Editing a nanobody against a DUF4286 family protein

Target, a DUF4286 family protein from Bradymonadales: MLYTVYIKIDTARCNDWETWMQEVHIPDVLDTGCFAHATLARNPDADTDTRRAYRVVYRALSDEAFDTYQKEHAPQLQKEHTERYEGAFEAWRDVLPVIDGY

Starting nanobody, numbered sequentially along the chain: QVQLVESGGGLVQAGGSLRLSCAASGSISSFSAMGWYRQAPGKERELVAAILISRGNTYYADSVKGRFTISRDNAKNTVYLQMNSLKPEDTAVYYCAAFDTDREDFYWGQGTQVTVSS

All structures and binding outcomes here are computed predictions, not laboratory measurements.

1. What does A50→G + D105→S do to the starting nanobody, the first reference? Result: Predicted binding is essentially unchanged, and the reference stays. In CDR2, glycine gives up alanine's packing against target L61. In CDR3, serine loses a salt bridge to target R59 and a hydrogen bond to target G101, but removes a negative charge beside target D100. These effects may offset each other.

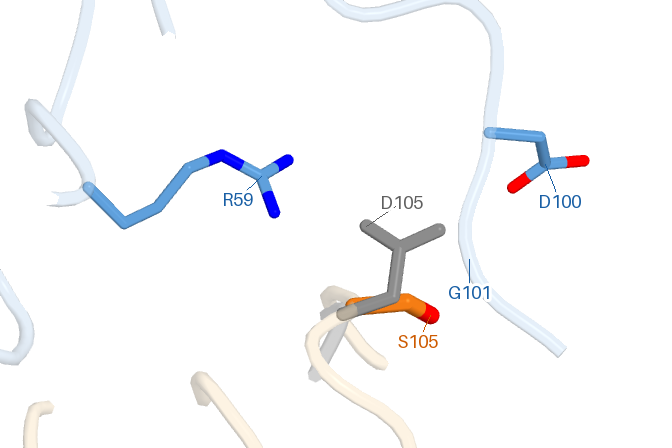
D105→S near target R59, D100 and G101, with the old side chain gray, the new one orange and target residues blue. Each close-up shows one of several predicted models, with close polar atoms joined by dashes; only those that persist from model to model count as bonds in the text.

2. How does L52→V in CDR2 fare? Result: It is predicted to impair binding severely. Leucine rests against target L30, and the shorter valine may not reach it. The mutant cannot be placed reliably on the target, so its contacts are unknown.

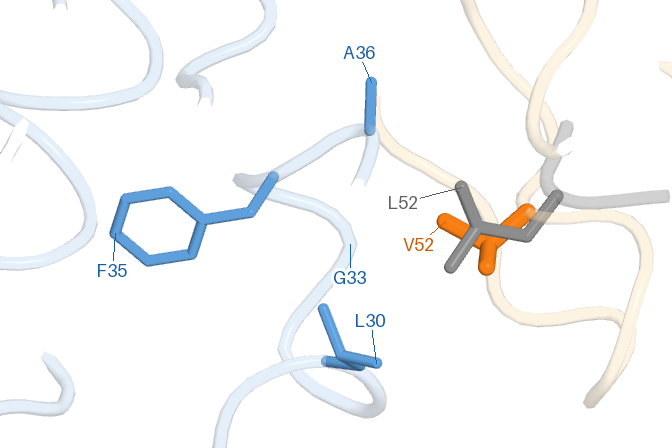
L52→V beside target L30, G33, F35 and A36.

3. What about N57→T + E104→M? Result: The modelled interface improves, and this mutant becomes the reference. In CDR2, asparagine hydrogen-bonds to the backbone of target D31, whereas threonine bonds to its side chain. In CDR3, methionine keeps the backbone hydrogen bond to target R59 and adds packing against target H37. Binder L52 also gains contact with target A36. Neither edit is tested alone, so either could be responsible.

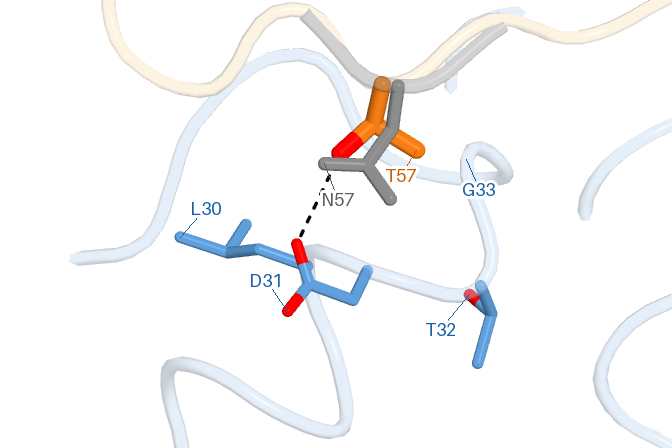
N57→T with target L30, D31, T32 and G33.

4. Does L52→I make a difference? Result: Predicted binding is reduced. Leucine touches target L30 and A36, while isoleucine meets target G33 instead, and nearby binder R55 loses its packing against target P27 and L30. Like valine, isoleucine branches close to the backbone, a shape that may fit this nonpolar patch poorly.

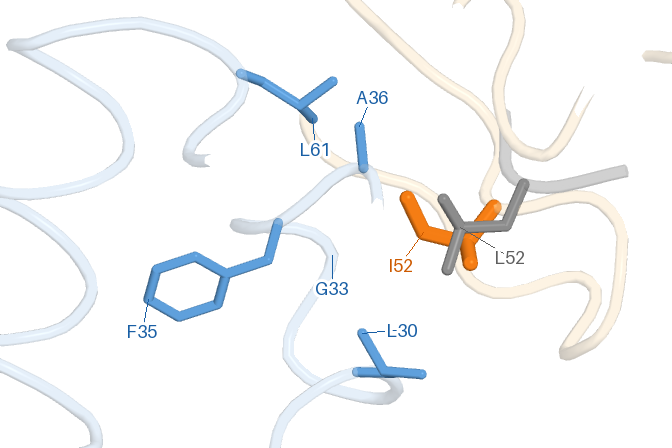
L52→I among target L30, G33, F35, A36 and L61.

5. What follows from F106→Y in CDR3? Result: The predicted effect is strongly negative. Phenylalanine lies against target R59 and L61, and tyrosine keeps only the first contact. The added hydroxyl may be hard to accommodate, though the contacts alone do not explain so large a drop.

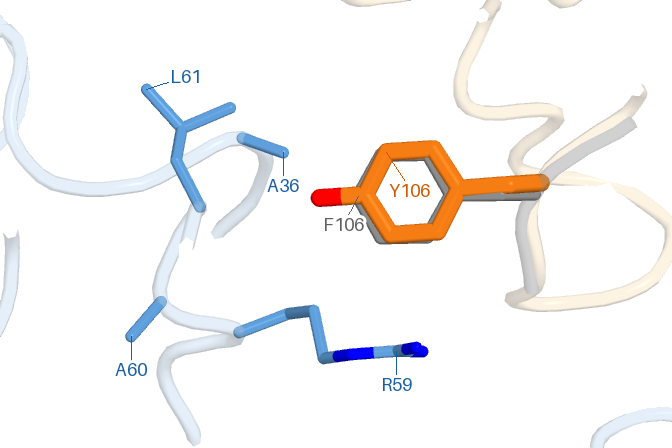
F106→Y near target A36, R59, A60 and L61.

6. How does the interface respond to T57→M? Result: The modelled interface deteriorates sharply. Methionine still touches target D31 but has no hydroxyl to bond with it, and binder L52 loses contact with target L30 and A36. The longer side chain may disturb the seating of CDR2.

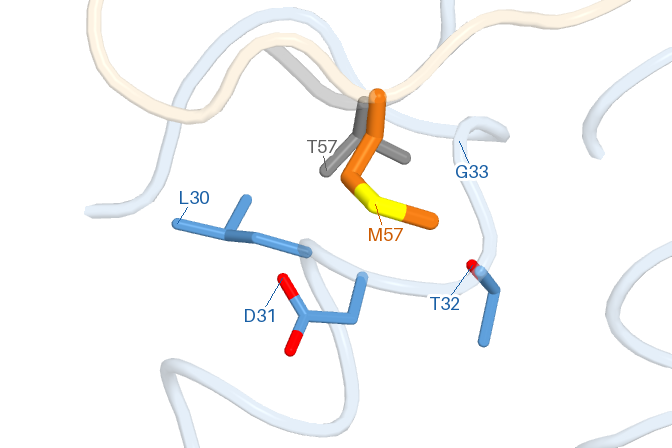
T57→M beside target L30, D31, T32 and G33.

7. What happens with D105→H? Result: The edit is predicted to improve binding and joins the reference. Histidine gives up the salt bridge to target R59, keeps the contacts with target G101, and hydrogen-bonds to target D100. Binder R103 trades its hydrogen bond to target G101 for a backbone pairing with target Y102. Replacing repulsion between two acids with a hydrogen bond plausibly outweighs the lost salt bridge.

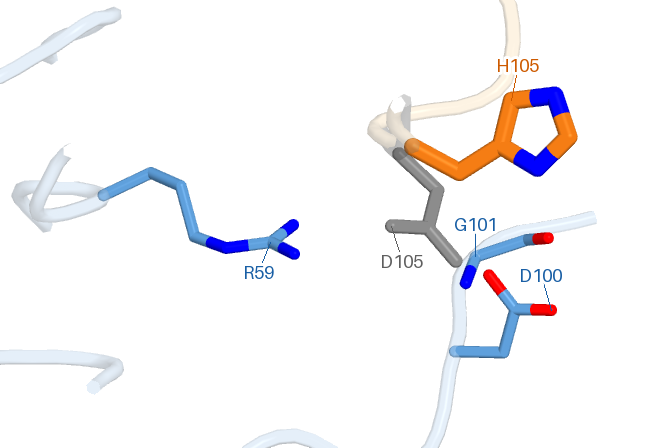
D105→H with target R59, D100 and G101.

8. What comes of F99→Y + T101→S in CDR3? Result: Predicted binding is improved, and both edits enter the reference. Tyrosine preserves the ring's packing against target A36, H37 and R59 and adds a hydrogen bond to that arginine. Serine touches target H37 just as threonine does. Binder M104 loses contact with target H37 but pairs its backbone with that of target G101, while binder F106 loses contact with target L61.

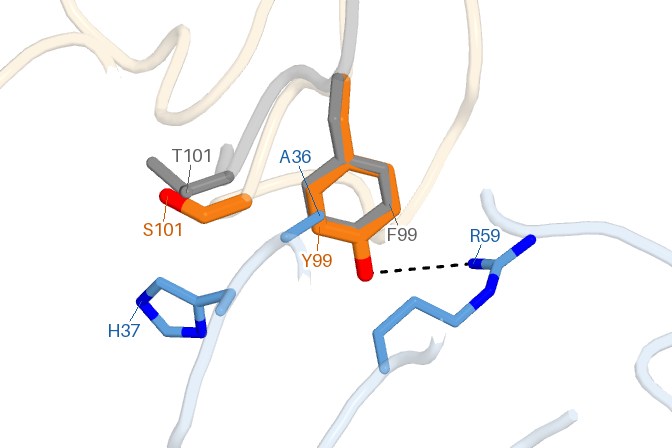
F99→Y + T101→S beside target A36, H37 and R59.

9. How does R103→M + H105→Y compare? Result: Predicted binding is greatly reduced. Methionine only grazes target G101 and Y102, losing arginine's backbone pairing with the latter. Tyrosine touches target G101 but makes neither of histidine's hydrogen bonds, and binder M104 also loses its bond to that glycine. Together the edits appear to loosen CDR3 from the target's C-terminal segment.

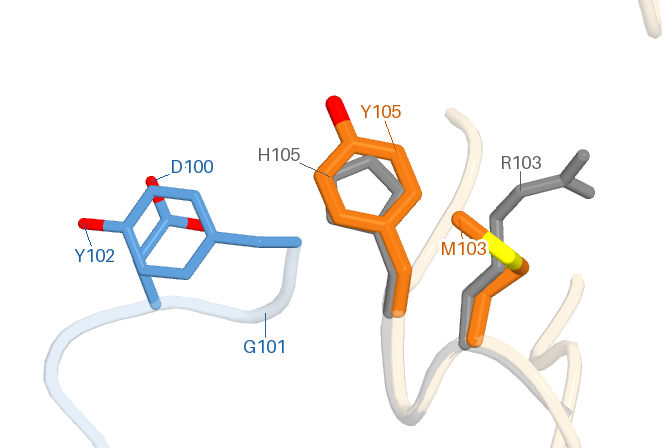
R103→M + H105→Y near target D100, G101 and Y102.

10. And T57→R + R103→T? Result: The modelled interface deteriorates markedly. Binder R57 replaces the hydrogen bond to target D31 with a salt bridge. Binder T103 keeps the contacts with target Y102, but neighbouring M104 loses its backbone bond to target G101. Either edit could be the cause, and the new salt bridge does not compensate.

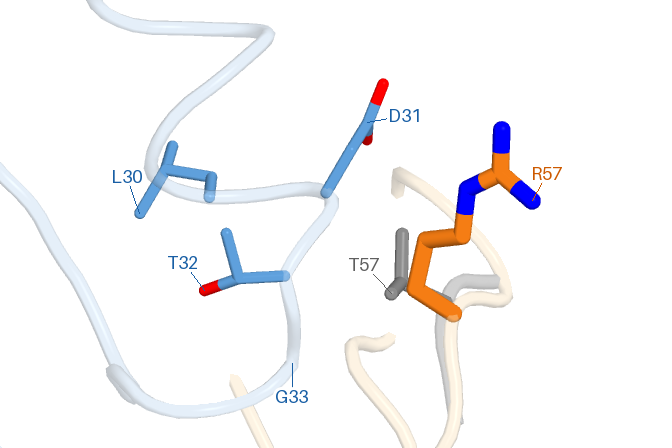
T57→R with target L30, D31, T32 and G33.

11. What does the double reversion Y99→F + H105→D do? Result: It is predicted to impair binding greatly. The side-chain hydrogen bonds to target R59 and D100 disappear, as do the backbone pairings of binder R103 and M104 with target Y102 and G101. Aspartate regains its salt bridge to target R59 but again sits near the like charge of target D100.

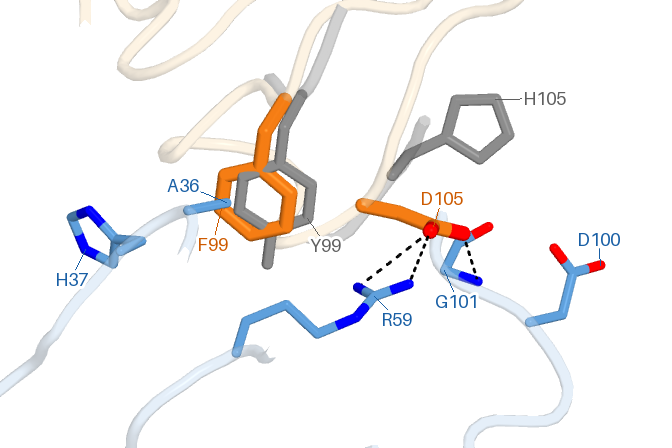
Y99→F + H105→D among target A36, H37, R59, D100 and G101.

12. What about H105→D alone? Result: The predicted effect is negative, though less so than for the double reversion. The salt bridge to target R59 returns, but the hydrogen bond to target D100 gives way to like charges, and the same two backbone pairings vanish. This supports the inference that suiting target D100 matters more than the salt bridge.

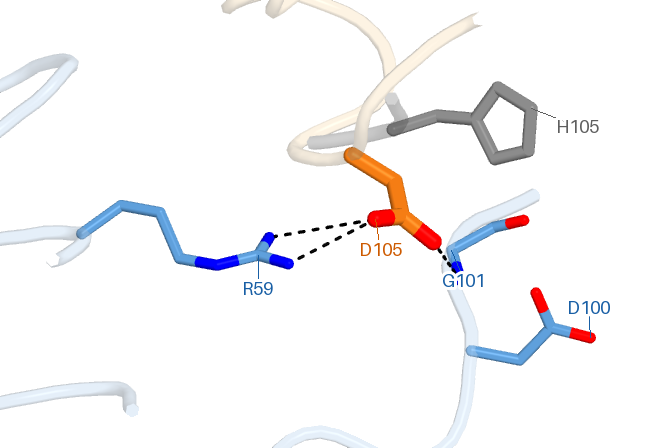
H105→D beside target R59, D100 and G101.

13. And Y99→F alone? Result: Predicted binding is reduced. The ring keeps its packing but cannot hydrogen-bond to target R59, and binder M104 exchanges its backbone bond to target G101 for contact with target H37. With binder S101 retained, this isolates a contribution from the tyrosine hydroxyl.

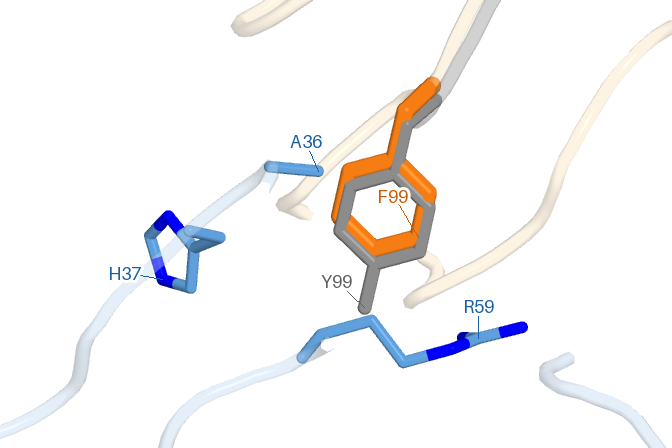
Y99→F near target A36, H37 and R59.

14. How does L52→G + R55→K in CDR2 turn out? Result: The modelled interface deteriorates. Glycine has no side chain to meet target L30 and A36. Lysine keeps the salt bridge to target D31 but lacks arginine's packing against target P27 and L30, and binder T57 loses its hydrogen bond. Charge pairing alone seems insufficient here, though the edits are not separated.

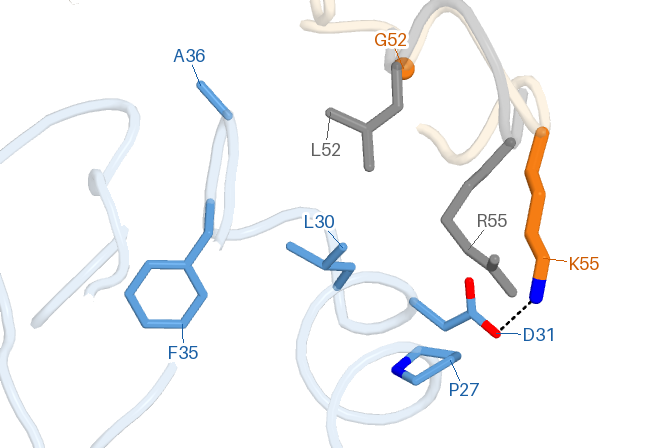
L52→G + R55→K with target P27, L30, D31, F35 and A36.

15. What is the effect of Y99→F + R103→M? Result: The predicted effect is strongly negative. Phenylalanine again lacks the hydrogen bond to target R59, while methionine keeps arginine's contacts with target Y102. The drop exceeds that of Y99→F alone, suggesting that binder R103 contributes something the contacts do not reveal.

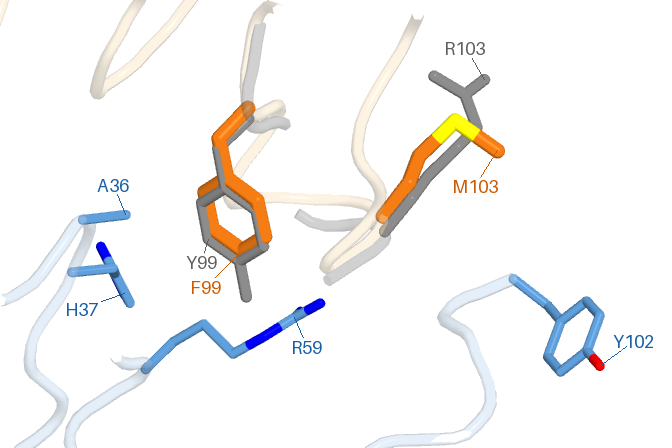
Y99→F + R103→M beside target A36, H37, R59 and Y102.

16. Where does L52→A + Y99→F lead? Result: The pair is predicted to impair binding. Alanine makes no lasting contact where leucine meets target L30 and A36, and phenylalanine forfeits the bond to target R59. Binder R55 gains a hydrogen bond to the backbone of target P27, and binder Y59 reaches target T68. Since Y99→F alone fares similarly, alanine's own cost is unclear.

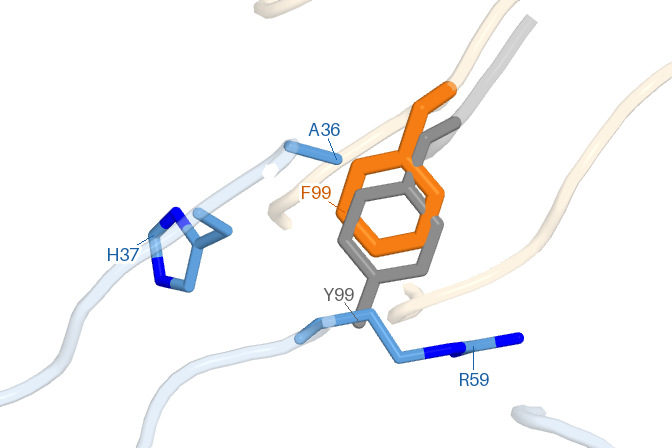
Y99→F with target A36, H37 and R59.

17. What does T57→Y bring? Result: Predicted binding is sharply reduced. The ring lies against target L30 as well as D31, but threonine's hydrogen bond is gone. Together with the methionine and arginine mutants, this suggests that the position suits a small hydrogen-bond donor.

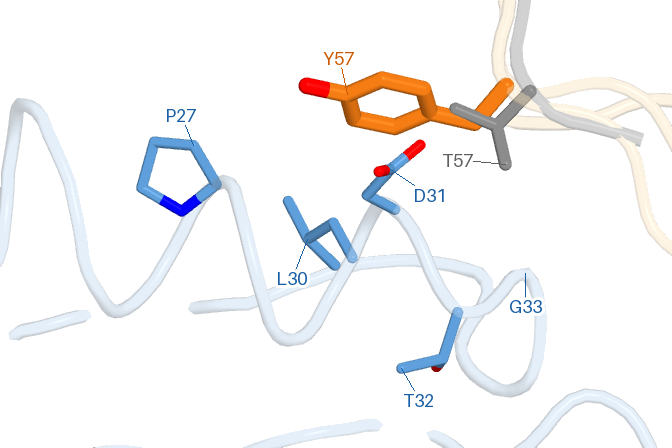
T57→Y among target P27, L30, D31, T32 and G33.

The best design is mutant 8, which carries N57→T + F99→Y + T101→S + E104→M + D105→H. Its interface is confidently modelled, and its predicted binding is greatly improved over the start.

Its sequence: QVQLVESGGGLVQAGGSLRLSCAASGSISSFSAMGWYRQAPGKERELVAAILISRGTTYYADSVKGRFTISRDNAKNTVYLQMNSLKPEDTAVYYCAAYDSDRMHFYWGQGTQVTVSS

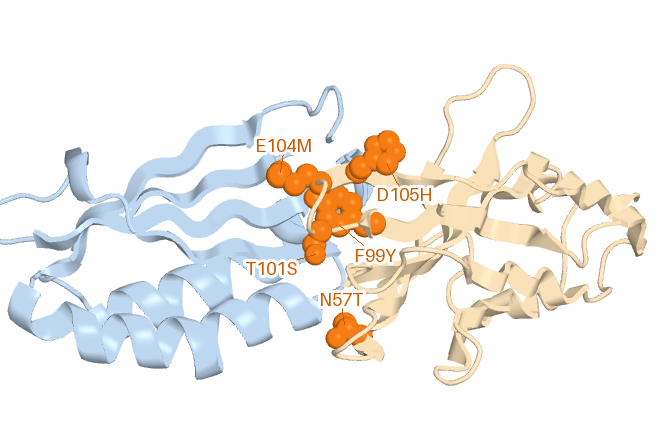
The whole final complex, with the target pale blue, the binder pale orange and side chains that differ from the start as orange spheres.

What does this target want from a binder? In CDR2, the predictions favor leucine at 52 against target L30 and A36, and a small donor such as threonine at 57 for target D31. Arginine at 55 supplies both a salt bridge to that aspartate and packing against target P27 and L30.

In CDR3, they favor tyrosine at 99 and phenylalanine at 106 around target R59, and histidine at 105 to bond with target D100 and G101. Arginine at 103 and methionine at 104 pair their backbones with the target's C-terminal segment, although the separate benefits of binder M104 and S101 remain untested.

The predictions argue against valine or isoleucine at binder position 52, bulky side chains at 57, replacing arginine at 103, an acid at 105 facing target D100, and a ring hydroxyl at 106.